The binder covered a patch of mixed character on the single-stranded DNA-binding protein from Erysipelotrichaceae: a short stretch of helix, the loop leading into it, and neighbouring strands that presented a tryptophan among several charged side chains.

Target sequence: MLNVFCLAGRLAEDPVMRETPGGIRMAEVTLEVERPFANAQGLYEKDRITLEVWRGLADTIGSVCRGGSWVTAKGRIASRPYEKDGKVWNNYSFVAERVDVLS

The binder was a nanobody (VHH), with this starting sequence: EVQLVESGGGLVQPGGSLTLSCAASGSSISNYILAWYRQAPGKKRELVAEISNLGVTFYMDSVKGRFTISRDNAKNSVYLQMNSLRAEDTAVYYCAAVDAARPEGEFAHWGQGTLVTVSS

Predicted starting complex, target first:
């Protein structure tokens, strides 16, 4: 079954390093991804996309990347449903599987 | 359901080498994150090395440069090459697995362990 995202962009900020209660290391990596088309004012807007990066990949990215780093990322979109007030809401995570630092 | 069996432990002198093997059965390891843990008597089990289904590795600081984790999906096995062994590496070593679809998950499948003793 096909479930893939591919992104190229710059880190909006330094990776945010975290650890789950069970000791699983992860990083939140927010990319700014420029849209390939201009708006009505001739400006290229950016999407801010936050990736989940887990375990050894998180350790690597945290050590080599900073805000402004240029990267490519490939991964999958995971559903993260949650319940609030008896209603189920669907949320999504961009789970990185590969991140390459370009500069 | 994957079952894991470690082998290769033994008695070795400081500075020596050992290769640990973990043979998996019941399921292919191709969709699992694999790891080696160790536990010395009276101490908590600690993560030594980890390798993802995509080949991304992690090592604890004290073994970095000395130990190498690898996997061979065709043989359904994971290995830990241990070089430059020290007395503090003495422990029971466990192979562990977790579904790669749940990268946030704690390891759920464990072997019974293999003893490594490093003594002069």
């Amino acid at each position: 079954m096909l479930n893939v995202f591919c992104l190229a962009g710059r880190l909006a900020e330094d990776p945010v390093m975290r650890e789950t209660p069970g000791g699983i290391r992860m990083a939140e990596v927010t990319l700014e991804v420029e849209r390939p088309f201009a708006n009505a004012q001739g400006l290229y807007e950016k999407d801010r996309i936050t990736l989940e990066v887990w375990r050894g990949l998180a350790d690597t990215i945290g050590s080599v990347c900073r805000g402004g780093s240029w990267v490519t990322a490939k991964g999958r979109i995971a559903s993260r449903p949650y319940e609030k007030d008896g209603k189920v809401w669907n949320n999504y995570s961009f789970v990185a599987e590969r991140v390459d630092v370009l500069s | 359901e994957v079952q894991l069996v470690e082998s290769g432990g033994g008695l070795v002198q400081p500075g020596g080498s050992l290769t640990l093997s973990c043979a998996a059965s019941g399921s292919s390891i191709s969709n699992y994150i694999l790891a080696w843990y160790r536990q010395a008597p009276g101490k908590k089990r600690e993560l030594v090395a980890e390798i993802s289904n995509l080949g991304v590795t992690f090592y604890m600081d004290s073994v970095k440069g000395r130990f190498t984790i690898s996997r061979d999906n065709a043989k359904n096995s994971v290995y830990l090459q241990m070089n430059s062994l020290r007395a503090e590496d003495t422990a029971v070593y466990y192979c562990a697995a977790v579904d790669a679809a749940r990268p946030e998950g704690e390891f759920a499948h464990w072997g019974q362990g293999t003893l490594v003793t490093v003594s002069s």

Residues were numbered sequentially along each chain, without an antibody numbering scheme. All structures and binding outcomes were computed, and none was measured.

In the starting model, the binder's CDR2 lay against target R25, R55, G56, L57, D59 and E97. CDR3 met target W54, R55 and G22, and CDR1 contributed I33, which rested on R55. Each variant was compared with the parent sequence, meaning the best design up to that point.

The first variant changed V to Y at position 98 in CDR3, and its predicted affinity was far lower. The valine had only grazed target R55, yet with tyrosine the binder could not be placed reliably on the target. A large ring may not have fitted at the base of the loop.

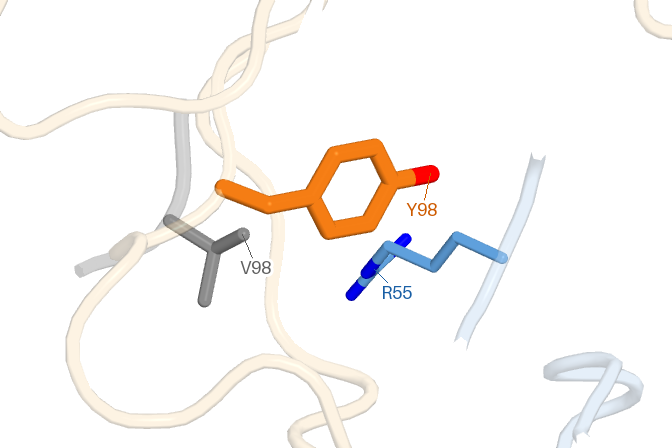
V to Y at binder position 98 near target R55, with the old side chain in gray, the new one in orange and target residues in blue. These views use one predicted model apiece and draw its polar contacts as dashes; only those that persist from model to model count as bonds in the text.

With P to A at position 103 in CDR3, the nanobody was predicted to bind far worse. The proline had rested against target W54 while its backbone hydrogen-bonded to R55, and the variant gave no dependable complex. Alanine offers less surface and a more flexible backbone, and either could have unsettled the loop.

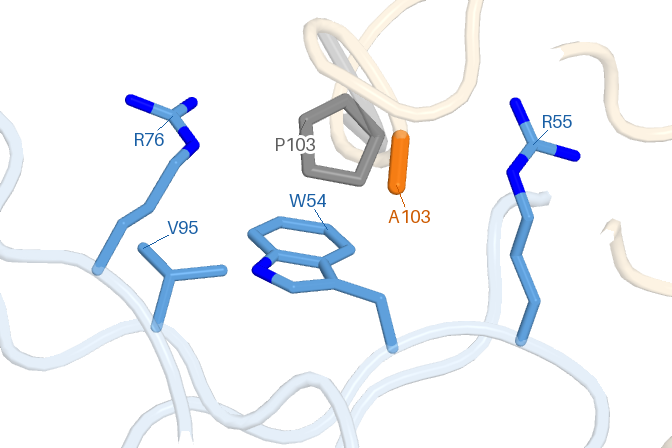
P to A at binder position 103, with target W54, R55, R76 and V95.

Three substitutions came together next: F to Y at position 58 in CDR2, and A to D at position 101 and G to D at position 105 in CDR3. The result was a better predicted binder and became the parent sequence. The ring at 58 stayed on target D59 and exchanged R25 for G56. Where A101 had hardly reached target R76, the backbone of D101 hydrogen-bonded to it, and position 105 kept its backbone bond to R55. Binder V98 replaced I33 and E50 in packing against R55, and E50 lost its salt bridge to target R25. Added negative charge plausibly suited this arginine-rich surface, but the gain could not be assigned to any one substitution.

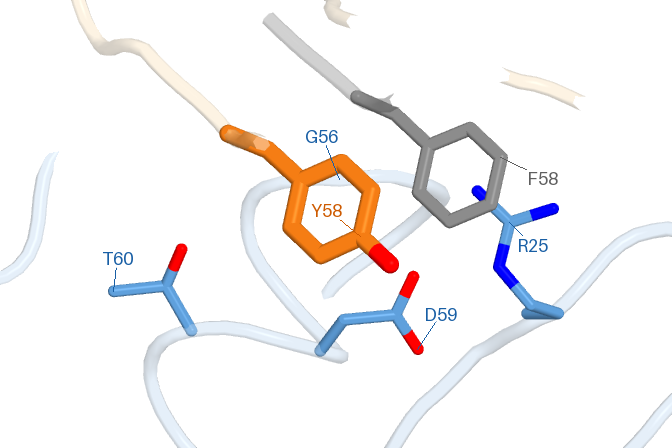
F to Y at binder position 58, with target R25, G56, D59 and T60.

Changing P to Q at position 103 lowered predicted affinity. Glutamine kept the contacts with target W54 and R55, so the local picture did not explain the drop. Elsewhere, binder I33 and E50 recovered contacts from the starting model, while E50 and Y58 lost theirs with target G56, and V98 its packing against R55. Proline's rigidity may have helped to set the angle of the whole binder.

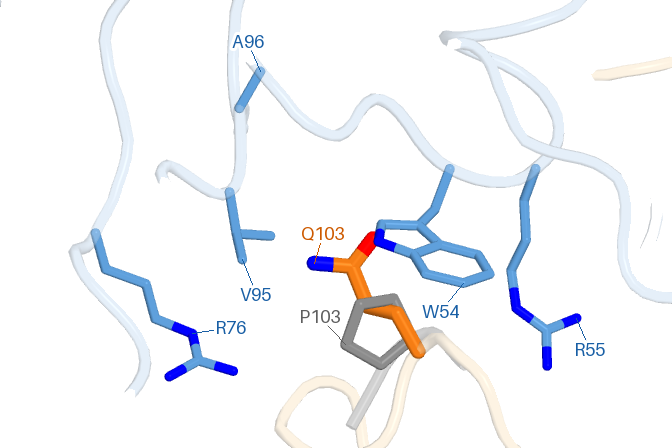
P to Q at binder position 103, with target W54, R55, R76, V95 and A96.

E to D at position 50, at the start of CDR2, made a far poorer predicted binder. The glutamate had hydrogen-bonded to the backbone of target G56, and no convincing arrangement was found with aspartate. Since aspartate has the same charge but is one methylene shorter, reach was the likely problem.

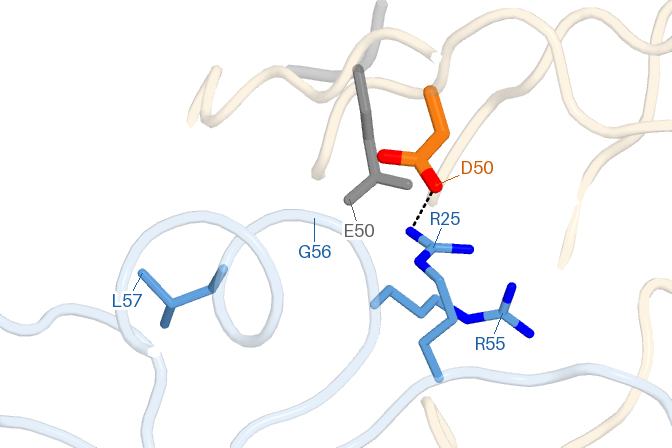
E to D at binder position 50, with target R25, R55, G56 and L57.

The variant with E to P at position 106 in CDR3 was predicted to bind worse. The glutamate had lain against target G22 and hydrogen-bonded to its backbone, whereas proline merely brushed I24 and R55. Binder E50 also took over from V98 against R55. Proline's side chain cannot form hydrogen bonds, and losing the hold on the G22 loop probably contributed.

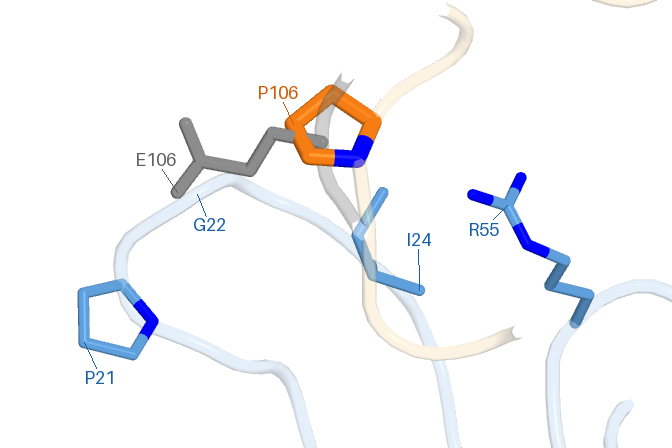
E to P at binder position 106, with target P21, G22, I24 and R55.

For L to G at position 54 in CDR2, predicted affinity was higher, and the substitution was carried forward. The leucine had leaned on target E97. In its absence, the backbone of G54 hydrogen-bonded to target R98, binder S52 bonded to the backbone of E97, N53 settled against E97, and V56 packed against target L57. Removing a side chain had apparently let the whole loop approach the target strand.

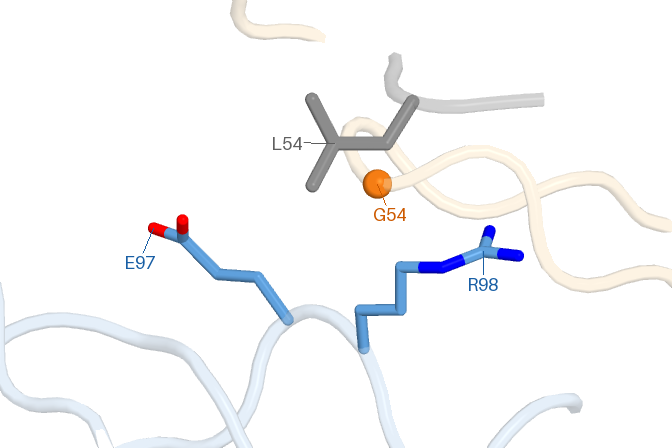
L to G at binder position 54, with target E97 and R98.

Next door, N to Y at position 53 gave far lower predicted affinity. Tyrosine still lay against target E97, but the hydrogen bonds from binder E50, S52 and G54 to target G56, E97 and R98, respectively, were gone. The ring seemed to keep its own contact at the cost of displacing its neighbours.

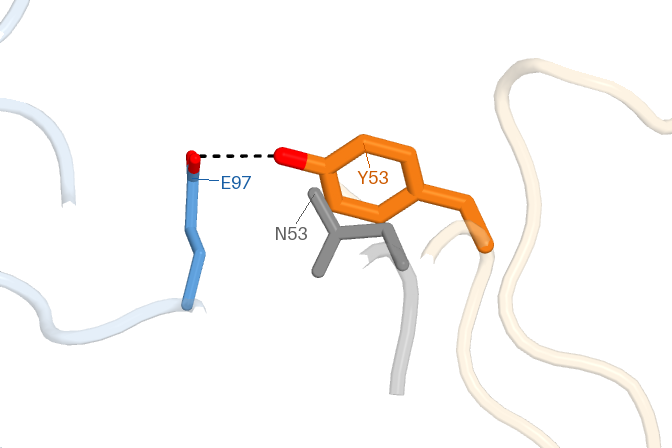
N to Y at binder position 53, with target E97.

A change of S to Y at position 52 in CDR2 was predicted to make binding far worse. The serine had hydrogen-bonded to the backbone of target E97, and the variant had no well-defined binding mode. Tyrosine also carries a hydroxyl, but at the far end of a ring that probably had no room so near the target's main chain.

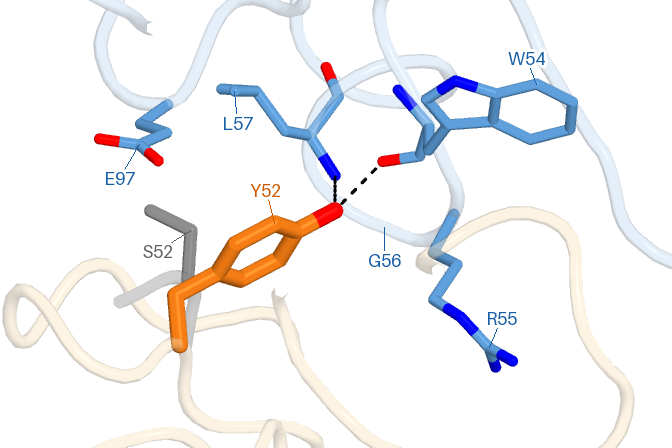
S to Y at binder position 52, with target W54, R55, G56, L57 and E97.

Another variant combined G to L at position 54, G to L at position 55 and D to A at position 101, and it was a far poorer predicted binder. L54 returned to target E97 in place of the backbone bond to R98, and L55 found no lasting partner. Binder S52 and N53 lost their contacts with E97, as did V56 with target L57. A101 kept the backbone bond to target R76 but lacked the salt bridge that D101 made in this parent sequence. The pattern suggested that CDR2 had been pushed back out, although the three effects could not be separated.

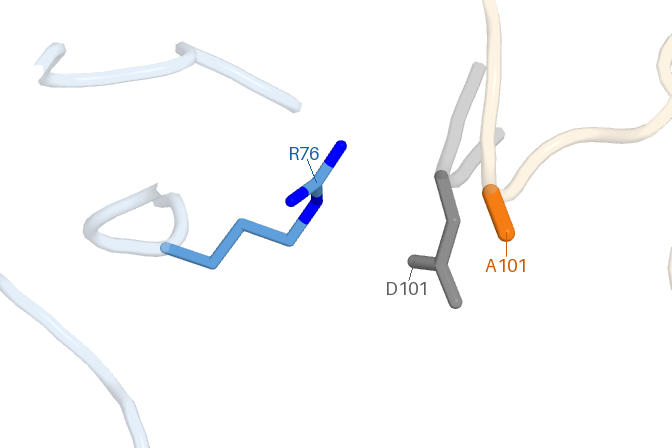
D to A at binder position 101, with target R76.

S to D at position 52, N to L at position 53 and P to T at position 103 were tried together, and predicted affinity was far lower. The replaced residues had engaged target E97 from CDR2 and W54 and R55 from CDR3. With both loops altered, the modelled complex was too uncertain to show which change did the harm.

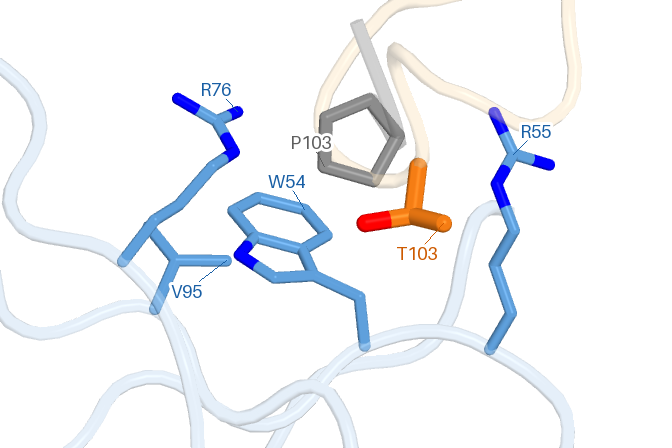
P to T at binder position 103, with target W54, R55, R76 and V95.

With V to T at position 56 in CDR2, the nanobody was predicted to bind better, and this became the parent sequence. Valine had packed against target L57 and R98. Threonine kept the L57 contact and hydrogen-bonded to the backbone of target V99, while binder G54 gained a main-chain bond to the main chain of E97. The two side chains are similar in shape, so threonine probably supplied a hydroxyl without spoiling the fit.

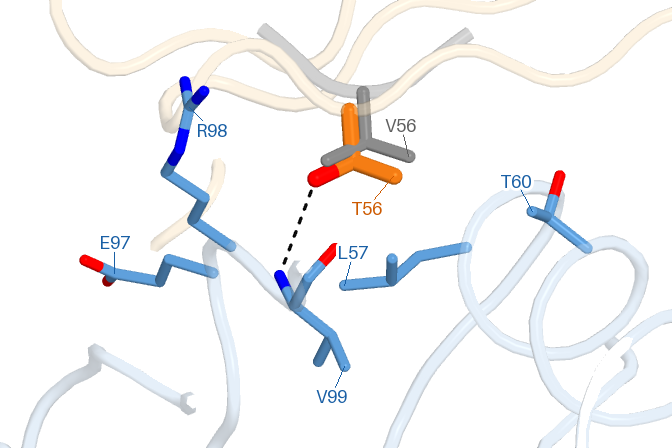
V to T at binder position 56, with target L57, T60, E97, R98 and V99.

Y to K at position 58 produced a far poorer predicted binder. The tyrosine had covered G56 and D59 on the target helix, and the lysine variant could not be positioned with any certainty. Although lysine might have paired with D59, the site appeared to need a flat ring, and nearby target R25 and R55 may have repelled the charge.

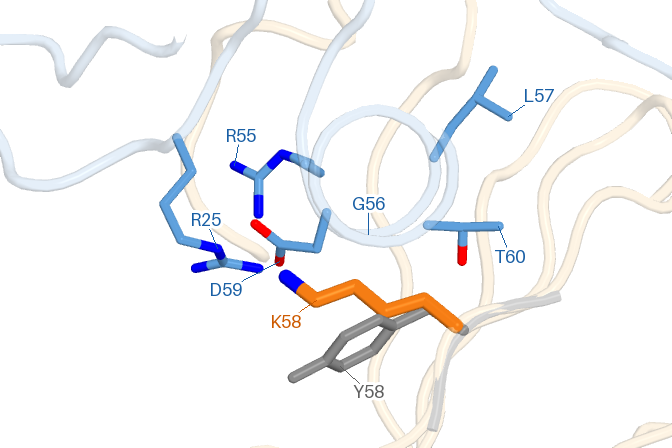
Y to K at binder position 58, laid onto the earlier design's pose, with target R25, R55, G56, L57, D59 and T60.

Predicted affinity was far lower after E to R at position 106. In this parent sequence the glutamate rested on target G22 and I24, and no trustworthy complex emerged with arginine. A longer, positive side chain near target R55 was a plausible cause.

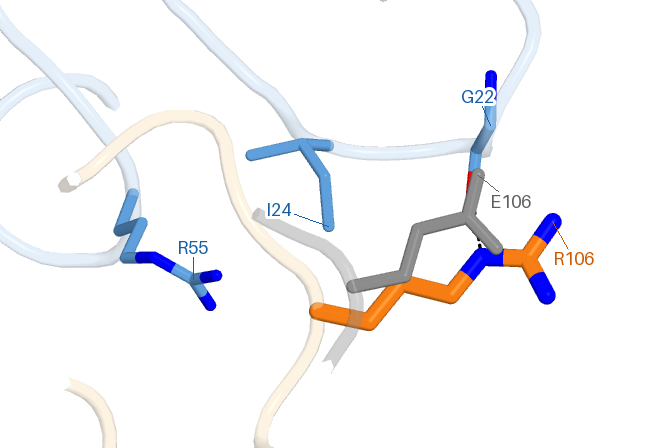
E to R at binder position 106, with target G22, I24 and R55.

The variant carrying G to F at position 55 in CDR2 was predicted to bind far worse. Glycine had only skimmed target E97 and R98. Phenylalanine did no more than skim R98, and binder G54 lost its backbone bond to that residue. Glycine may have mattered for the shape of the turn, since it allows backbone angles that other residues resist.

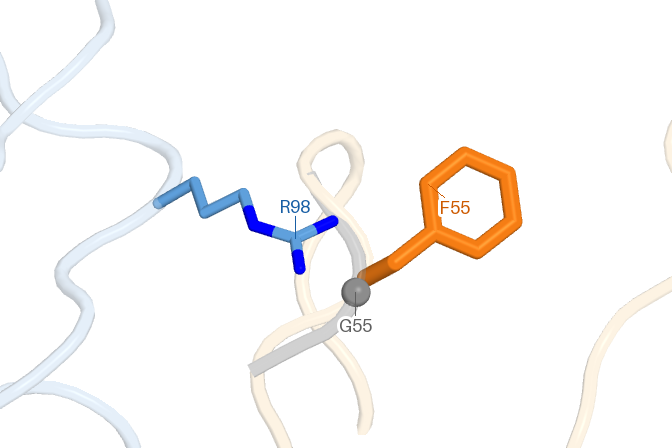
G to F at binder position 55, with target R98.

G to K at position 55 likewise gave far lower predicted affinity, and this time the binder had no settled position on the target. Repulsion from target R98 was possible, but the similar result with uncharged phenylalanine pointed to the loss of glycine itself.

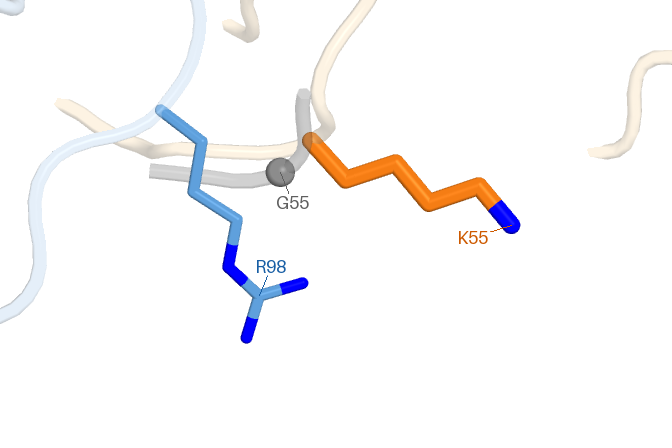
G to K at binder position 55, with target R98.

Substituting N to R at position 53 made a far poorer predicted binder. Asparagine had packed against target E97 and hydrogen-bonded to it. Arginine formed a salt bridge with E97 but came close to the like charge of target R76. Binder S52 and G54 lost their bonds to the E97 backbone, and E50 traded its bond to target G56 for packing and a salt bridge with R55. As with tyrosine here, a large residue appeared to dislodge the loop, and the new salt bridges did not compensate.

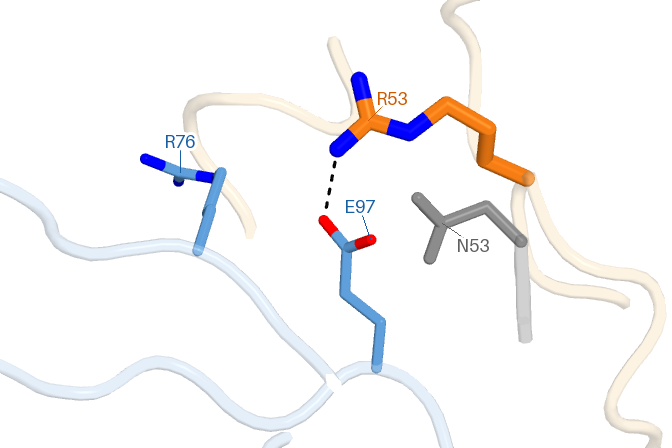
N to R at binder position 53, with target R76 and E97.

Y to F at position 58 left predicted affinity about the same, and the parent sequence kept tyrosine. Both rings lay against target G56 and D59. This suggested that, at least in this background, the ring did the work and the hydroxyl added little.

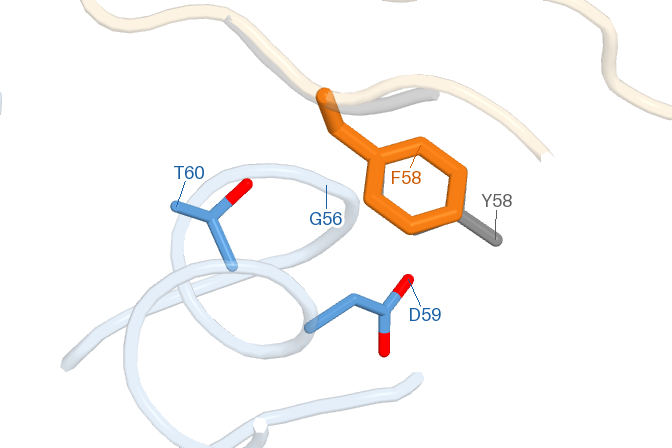
Y to F at binder position 58, with target G56, D59 and T60.

With G to S at position 54, the design was predicted to bind far worse. Serine hydrogen-bonded to the backbone of target E97, but glycine's main-chain bonds to E97 and R98 disappeared, as did the contacts of binder S52 and N53 with E97. A new salt bridge between binder E104 and target R80 did not offset this. Taken with leucine, the result implied that even a small side chain obstructed the close approach.

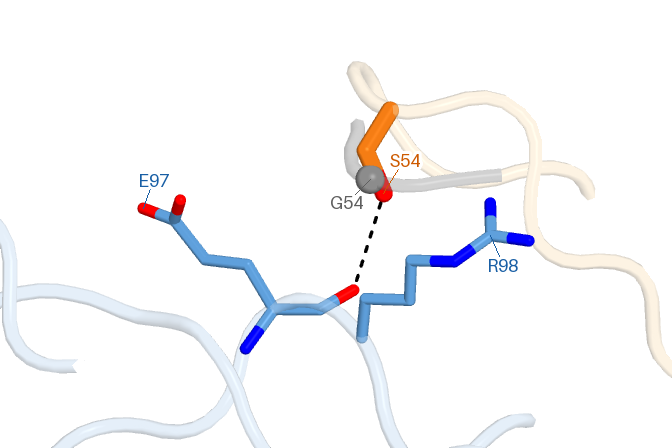
G to S at binder position 54, with target E97 and R98.

The best design overall carried five substitutions: L to G at position 54, V to T at position 56, F to Y at position 58, A to D at position 101 and G to D at position 105. Its predicted affinity was far higher than that of the starting design, and its interface was modelled with confidence.

Final sequence: EVQLVESGGGLVQPGGSLTLSCAASGSSISNYILAWYRQAPGKKRELVAEISNGGTTYYMDSVKGRFTISRDNAKNSVYLQMNSLRAEDTAVYYCAAVDADRPEDEFAHWGQGTLVTVSS

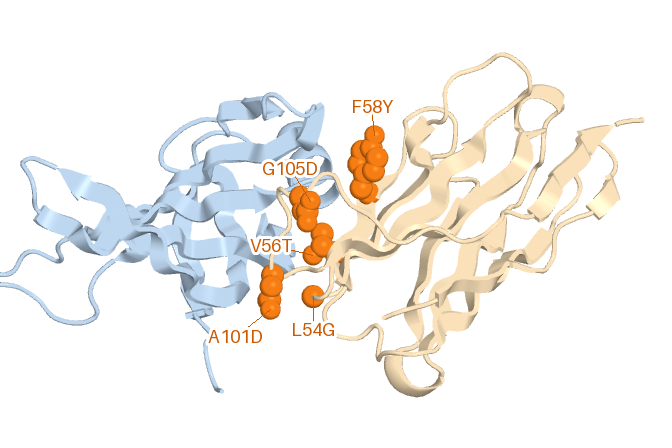
The whole final complex, with the target in pale blue, the binder in pale orange and the side chains that differ from the start as orange spheres.

The predictions favored a CDR2 that lay close along the target strand from E97 to V99 and hydrogen-bonded to its backbone. That meant small polar residues at binder positions 52 and 53 (serine and asparagine), glycine at 54 and 55, and threonine at 56. Against the target helix, they favored the full reach of glutamate at 50 and an aromatic ring at 58, with the backbone of binder T57 bonding to target T60.

In CDR3, they favored a compact valine at 98 against target R55, proline at 103 against W54, and glutamate at 106 beside G22 and I24. Binder A100 and E104 also met target R76 and W54, respectively, but were never varied. Aspartates at 101 and 105 sat by target R76 and R55, although neither was tested alone. The changes to avoid were added bulk at positions 52 to 55 or 98, a shorter acid at 50, loss of the proline at 103, a proline at 106, and positive residues at 53, 55, 58 or 106. On this surface, a close fit with backbone hydrogen bonds was predicted to count for more than larger side chains or extra salt bridges.